Target, the HTH LytTR-type domain-containing protein from Blautia wexlerae: MTLNDVDYLEAQNKQVLVCLSNGTTLKIRELFAKCEGVFTPAKGFFKCHRSYIVNLSHIKQFTRTMVTTGISSVPISRNNYSAFKDAYFSYMFDSNSG

Starting nanobody (VHH): QVQLAETGGGLVQPGGARTLSCAASESVKSFKLMGWYRQAPGKPRELVAEIMRNGVLIYGDSLKGRFTISRDNAANTVNLQMNNLAPEDTALYYCNAQPGPTSSGDKYWGQGTQVTVSS

Predicted starting complex, target first:
Amino acid sequence: MTLNDVDYLEAQNKQVLVCLSNGTTLKIRELFAKCEGVFTPAKGFFKCHRSYIVNLSHIKQFTRTMVTTGISSVPISRNNYSAFKDAYFSYMFDSNSG
Amino acid sequence: QVQLAETGGGLVQPGGARTLSCAASESVKSFKLMGWYRQAPGKPRELVAEIMRNGVLIYGDSLKGRFTISRDNAANTVNLQMNNLAPEDTALYYCNAQPGPTSSGDKYWGQGTQVTVSS
């Protein structure tokens, strides 16, 4: 598994669910805080909600309250939307392929 | 100087559908962002939907999944499909385009097209 295989992570009761682009979900027995140290903004990840980290390069669409990767949608915390949008636009335009 | 022209507005029954189109004087795939805003009387202008150059979609809060934005490169338009329209959707709908790095001075607006949902 590489970081680019990941759509998002979800915190659940001392486990972290890793949702992959191929639709597979992996369960790891790890603290979410440790995952925050691996899946960082520098690596193209953003913690959009207290329980979710999303891969910015895999976003298909978003609203103020939800971000969609593939067929799955994860929430954006009310107070995180501005920071999420700023991070996403910075990521997309700083990593500009064209 | 970018020119944007909206079409497709008009009177529609509640529950009805309508497609708005925005034609641009330059290639629509060259814009960093292009999309739709709306303004009802006495309310601030609000985001309806945007499409990024890479194809990512951004939707406003009050749409309840009823609206879909798309880009038609062959027709050189950005389109807003609106379904299950309600009186609260009555507004002047504006096309907007941002050609380069985002700043408050880099946005282009169309003249707007009125959508009226009458009971």

Numbering is sequential along each chain, rather than by an antibody scheme. The target site combines a strand (Lys60 to Phe62), its flanking loop residues (Ile59, Thr63, Arg64) and a helical surface (Tyr81, Lys85, Tyr88, Phe89, Met92, Phe93). The nanobody binds mainly through CDR2 in the starting model, which serves as the first lead. All structures and outcomes here are computed, with none checked by experiment.

## Design 1

What does Met52Leu/Pro101Val do to the nanobody?

Prediction: The pair is computed to be favorable, giving a new lead. In CDR2, Leu52 keeps methionine's contacts with target Tyr88, Phe89 and Phe93 but loses Met92. In CDR3, Val101 grazes target Phe93, where proline made no steady contact. Nanobody Asn54 gains a hydrogen bond to target Tyr88, while Leu57 leaves target Gln61. Both new side chains plausibly suit the aromatic surface, though their contributions cannot be separated.

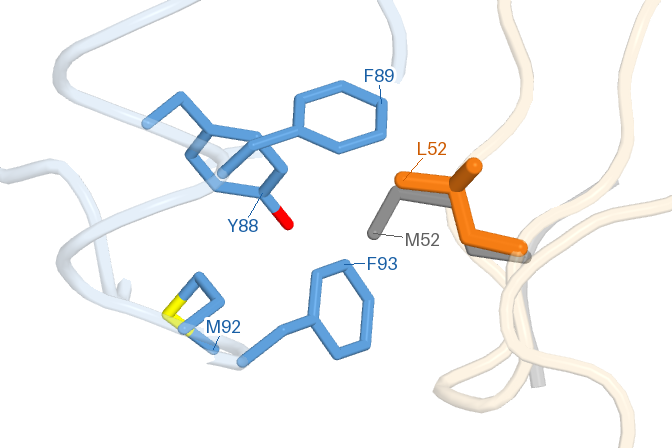
Met52Leu beside target Tyr88, Phe89, Met92 and Phe93, with the old side chain gray, the new one orange and the target blue. Here and below, any dashes link polar atoms that lie close in one sampled model; a bond that most other predictions lack is treated as absent in the text.

## Design 2

How does Leu33Phe/Leu52Ile compare with the current lead?

Prediction: It is a much poorer predicted binder. In CDR1, Phe33 loses leucine's contact with target Phe89, while Ile52 touches the same three aromatics as Leu52. The larger ring or isoleucine's branching near the backbone may fit badly.

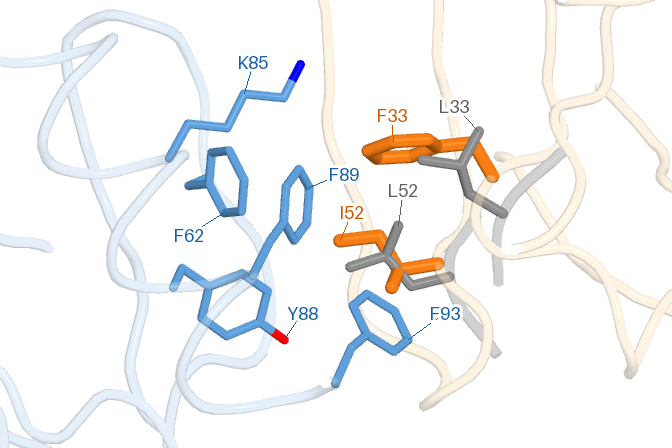
Leu52Ile and Leu33Phe with target Phe62, Lys85, Tyr88, Phe89 and Phe93.

## Design 3

What follows from Tyr59Leu/Gln98Arg?

Prediction: These mutations are predicted to be beneficial and are carried forward. Nanobody position 59 keeps its backbone hydrogen bond to target Phe62, and CDR3 position 98 makes no steady contact before or after. Val101 now packs against target Phe89, so the gain may be indirect.

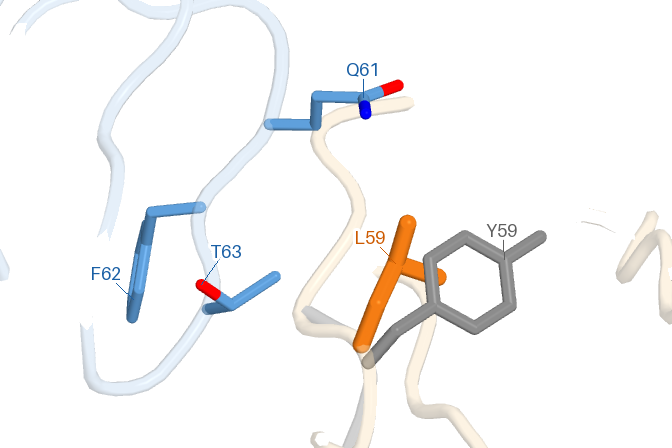
Tyr59Leu with target Gln61, Phe62 and Thr63.

## Design 4

What is the effect of Val56Asn/Leu59Met?

Prediction: The combination is predicted to be harmful. Nanobody Val56 packs against target Ile59, Lys60 and Tyr88. Asparagine still touches Lys60 and hydrogen-bonds to Tyr88 and the Ile59 backbone, while Met59 preserves the backbone bond to target Phe62. The new polar bonds may not repay the loss of nonpolar packing.

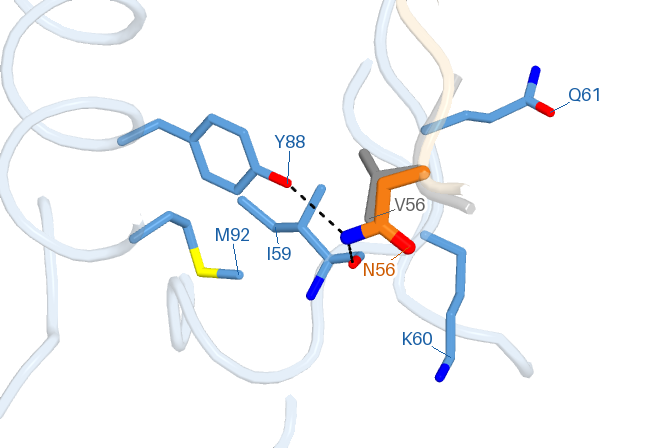
Val56Asn with target Ile59, Lys60, Gln61, Tyr88 and Met92.

## Design 5

How does Lys32Arg/Leu52Ser fare?

Prediction: It is computed to be strongly unfavorable. In CDR1, Arg32 keeps lysine's contact with target Phe93 and adds a hydrogen bond to its backbone. Ser52, however, reaches only Phe93, losing Tyr88 and Phe89. Uncovering those rings probably outweighs both the added bond and a salt bridge gained between framework Asp61 and target Arg64.

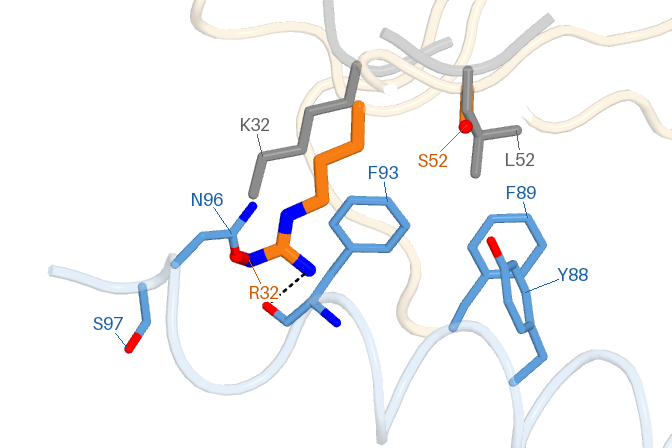
Lys32Arg and Leu52Ser with target Tyr88, Phe89, Phe93, Asn96 and Ser97.

## Design 6

Where does Asn54Phe/Val56Glu leave the design?

Prediction: It is a far poorer predicted binder. Asn54 lightly touches target Tyr88 and Met92 in the current lead, whereas Phe54 finds no steady contact. Glu56 keeps only target Lys60, giving up Ile59 and Tyr88. A carboxylate seems ill suited to this largely nonpolar spot.

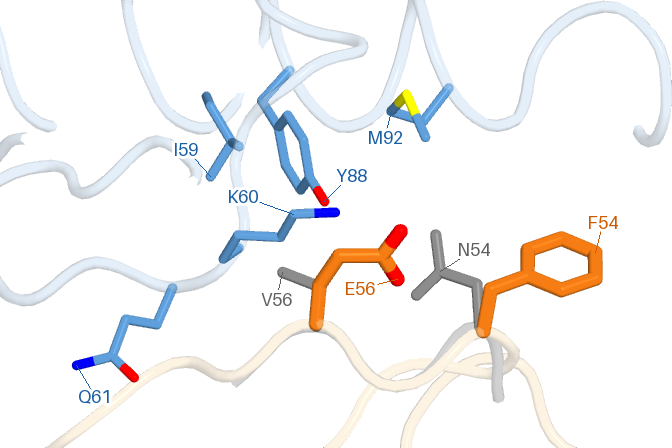
Val56Glu and Asn54Phe with target Ile59, Lys60, Gln61, Tyr88 and Met92.

## Design 7

What happens with Leu52Gln/Val56Ile?

Prediction: The pair is predicted to be highly deleterious, and the nanobody can no longer be placed reliably. Both original residues pack against target Tyr88. Added polarity at 52 or added bulk at 56 could disturb that fit, but there are no dependable new contacts to decide between them.

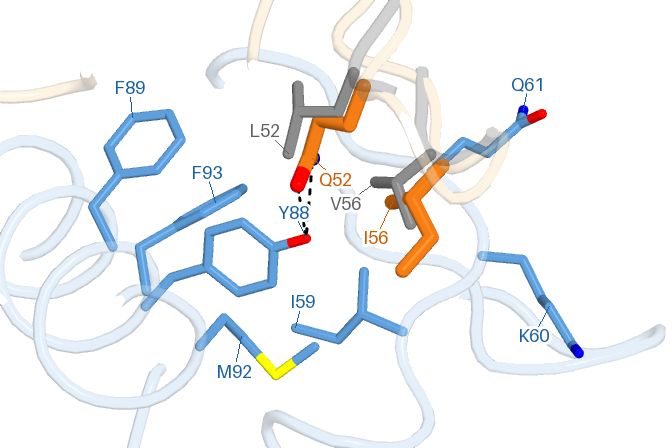
Val56Ile and Leu52Gln with target Ile59, Lys60, Gln61, Tyr88, Phe89, Met92 and Phe93.

## Design 8

What does Leu52Asp/Ile58Asp bring?

Prediction: The result is computed to be unfavorable. Asp52 hydrogen-bonds to target Tyr88 and still touches Phe93. Asp58 keeps isoleucine's contact with target Phe62, hydrogen-bonds to Tyr81 and forms a salt bridge with Lys85. Further polar links appear at target Lys85 and Arg64, yet both mutated positions lose Phe89. Stripping water from two carboxylates and giving up that packing probably costs more than the bonds return.

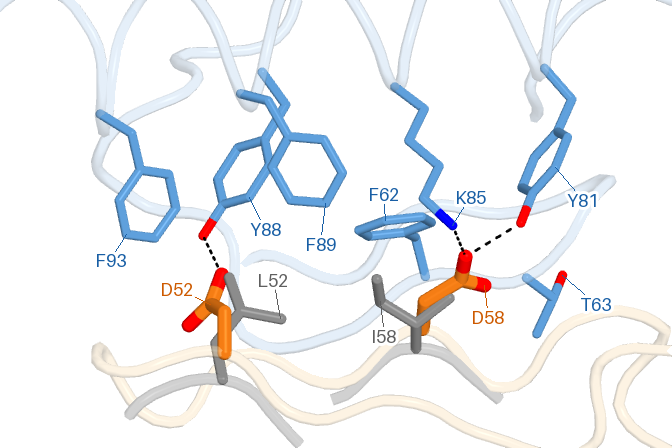
Ile58Asp and Leu52Asp with target Phe62, Thr63, Tyr81, Lys85, Tyr88, Phe89 and Phe93.

## Design 9

How does CDR2 respond to Asn54Ser/Gly55Pro?

Prediction: The mutations are predicted to be very harmful, leaving the binding position uncertain. Asn54 only brushes target Tyr88 and Met92, and Gly55 has no steady contact, so loop shape is a likelier explanation than lost packing. Proline cannot adopt many backbone angles open to glycine.

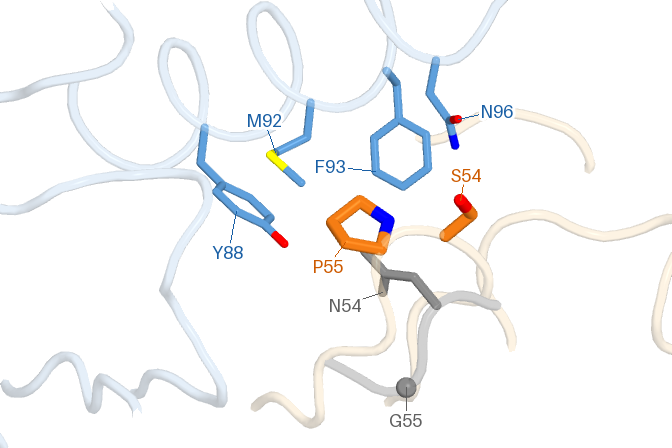
Asn54Ser and Gly55Pro, laid onto the earlier design's pose, with target Tyr88, Met92, Phe93 and Asn96.

## Design 10

What comes of Val28Ile/Arg53Ser?

Prediction: This is a better predicted binder and becomes the current lead. CDR1 position 28 makes no steady contact with either side chain. In CDR2, Ser53 just reaches target Phe93, where arginine had no steady contact. So small a difference does not explain the gain.

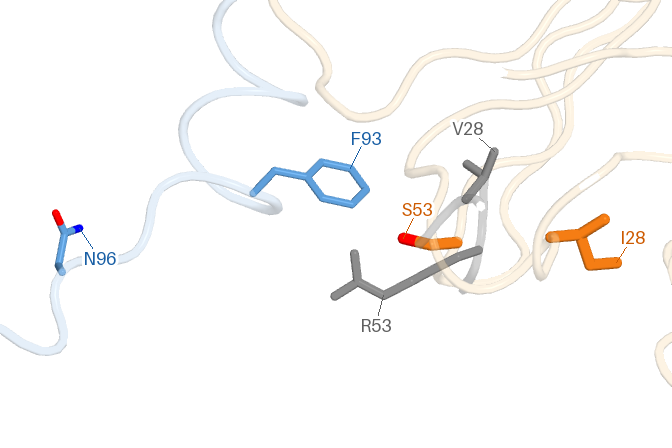
Arg53Ser and Val28Ile with target Phe93 and Asn96.

## Design 11

What is expected of Val56Pro/Leu59Ile?

Prediction: The pair is computed to be very unfavorable, with no reliable placement on the target. In the current lead, Val56 packs against target Ile59, Lys60, Phe62 and Tyr88, and Leu59 bonds to the Phe62 backbone. Proline could distort the nanobody segment that pairs with this strand, though isoleucine may also contribute.

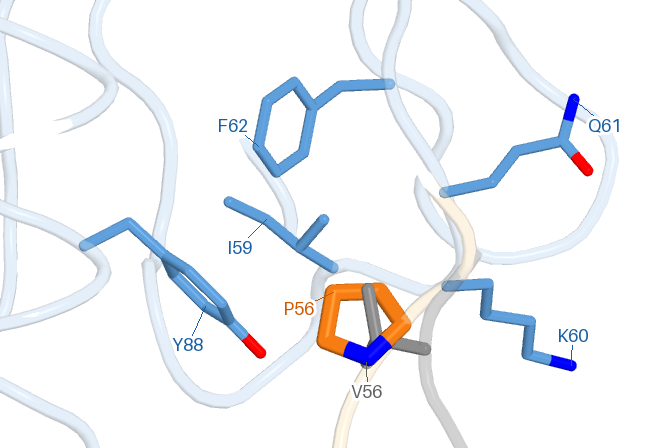
Val56Pro with target Ile59, Lys60, Gln61, Phe62 and Tyr88.

## Design 12

And what of Val56Phe/Leu59Ile?

Prediction: This too is predicted to be severely deleterious, and the model settles on no trustworthy complex. Phenylalanine may be too large for valine's niche between the target strand and Tyr88. Because Leu59Ile is shared with the previous design, it could instead underlie both results.

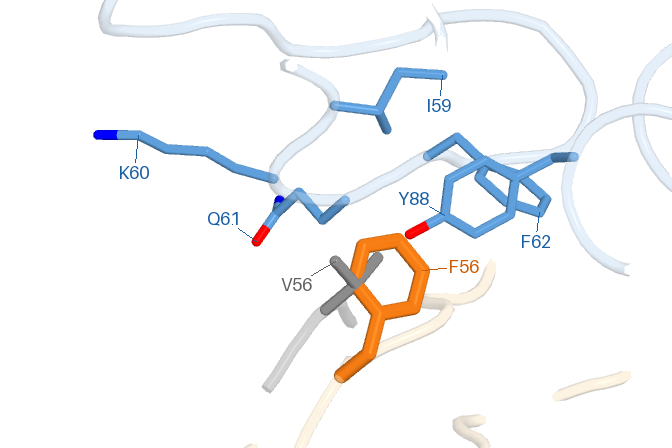
Val56Phe with target Ile59, Lys60, Gln61, Phe62 and Tyr88.

## Design 13

How does Leu33Gln/Ile58Arg affect the interface?

Prediction: It yields a poorer predicted binder. Gln33 packs against target Phe89, which leucine now only skims. Arg58 keeps target Phe62 and hydrogen-bonds to Tyr81, but loses Phe89 and brings positive charge near Lys85. Repulsion may contribute, although aspartate also came with a loss here, making the missing nonpolar packing a plausible common cause.

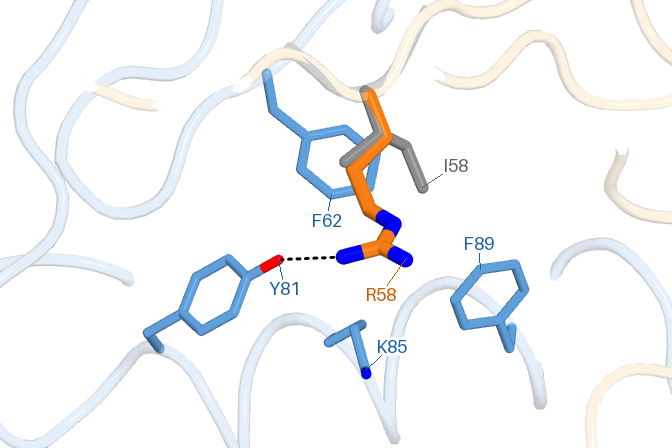
Ile58Arg with target Phe62, Tyr81, Lys85 and Phe89.

## Design 14

What results from Ser53Phe/Ile58Thr?

Prediction: The combination is predicted to be very harmful. Phe53 packs against target Phe93 and Asn96, going beyond serine's faint contact, but nanobody Leu52 loses Phe93. The smaller Thr58 retains target Phe62 and loses Phe89. The added ring apparently cannot make up for these two lost contacts.

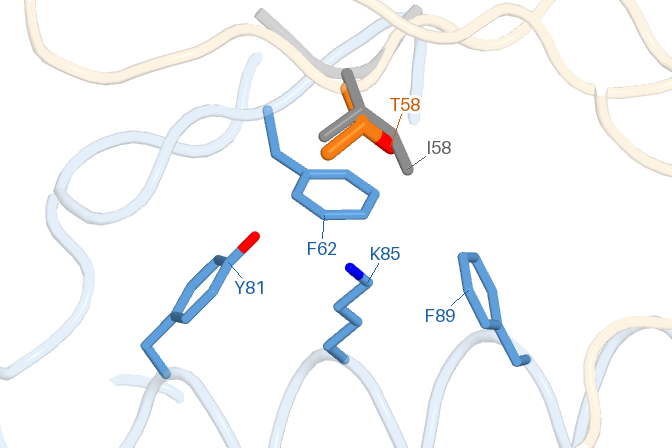
Ile58Thr with target Phe62, Tyr81, Lys85 and Phe89.

## Design 15

How does Lys32Asn/Leu59Thr perform?

Prediction: It is computed to be unfavorable. Asn32 touches target Phe93 as lysine does, and Thr59 retains the backbone bond to target Phe62. The unchanged contacts leave the loss unexplained.

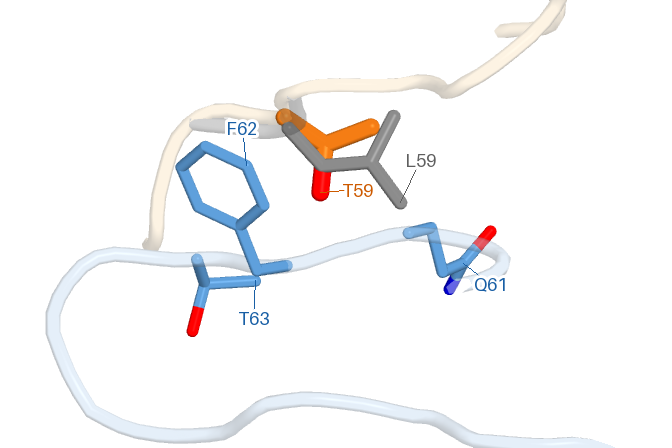
Leu59Thr with target Gln61, Phe62 and Thr63.

## Design 16

What does Asn54Phe/Leu59Tyr do?

Prediction: It makes a much poorer predicted binder. Phe54 packs against target Tyr88, Met92 and Phe93 but cannot make the hydrogen bond that Asn54 forms with Tyr88 in the current lead. Tyr59 keeps its backbone bond and adds contact with target Gln61, while nanobody Val56 loses target Phe62. Despite the extra packing, the bulky rings may unsettle CDR2.

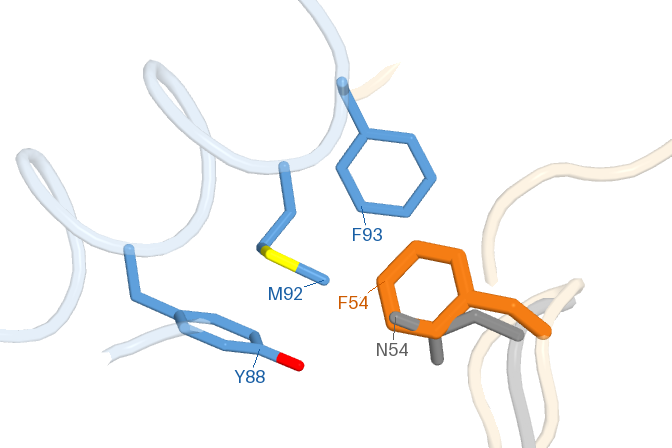
Asn54Phe with target Tyr88, Met92 and Phe93.

## What the target favors

The best design overall is Design 10, carrying Val28Ile/Met52Leu/Arg53Ser/Tyr59Leu/Gln98Arg/Pro101Val. It is a far better predicted binder than the start, with a confidently modelled interface.

Final nanobody: QVQLAETGGGLVQPGGARTLSCAASESIKSFKLMGWYRQAPGKPRELVAEILSNGVLILGDSLKGRFTISRDNAANTVNLQMNNLAPEDTALYYCNARPGVTSSGDKYWGQGTQVTVSS

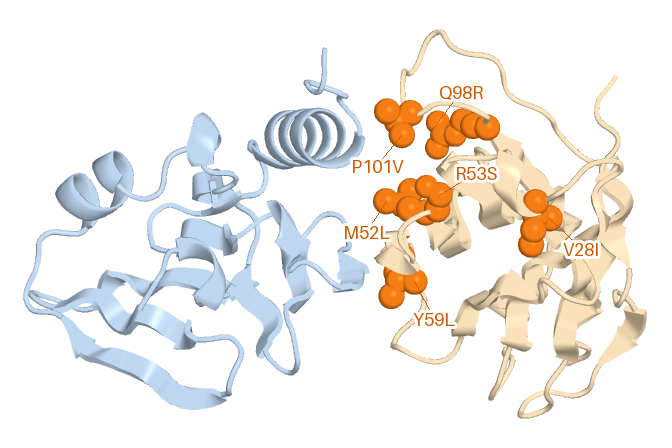
The final complex, with the target pale blue, the nanobody pale orange and the side chains that differ from the start as orange spheres.

The predictions favor moderately sized aliphatic side chains against the target's aromatics: Leu52 on Tyr88, Phe89 and Phe93, Ile58 on Phe62 and Phe89, Val101 on Phe89 and Phe93, and Val56 between Tyr88 and the strand. Nanobody Leu57 and Leu59 pair with that strand through backbone hydrogen bonds. Around this core, Asn54 hydrogen-bonds to target Tyr88, Lys32 rests on target Phe93, and Asp61 bonds to the backbone of target Arg64.

Mutations always came in pairs, so individual preferences remain inferences. The predictions argue against polar or charged replacements at nanobody positions 52, 56 and 58, even when they add hydrogen bonds or salt bridges. They also disfavor phenylalanine at 33, 53, 54 or 56, and proline at 55 or 56. Above all, they favor keeping the nonpolar packing and the CDR2 shape that supports it.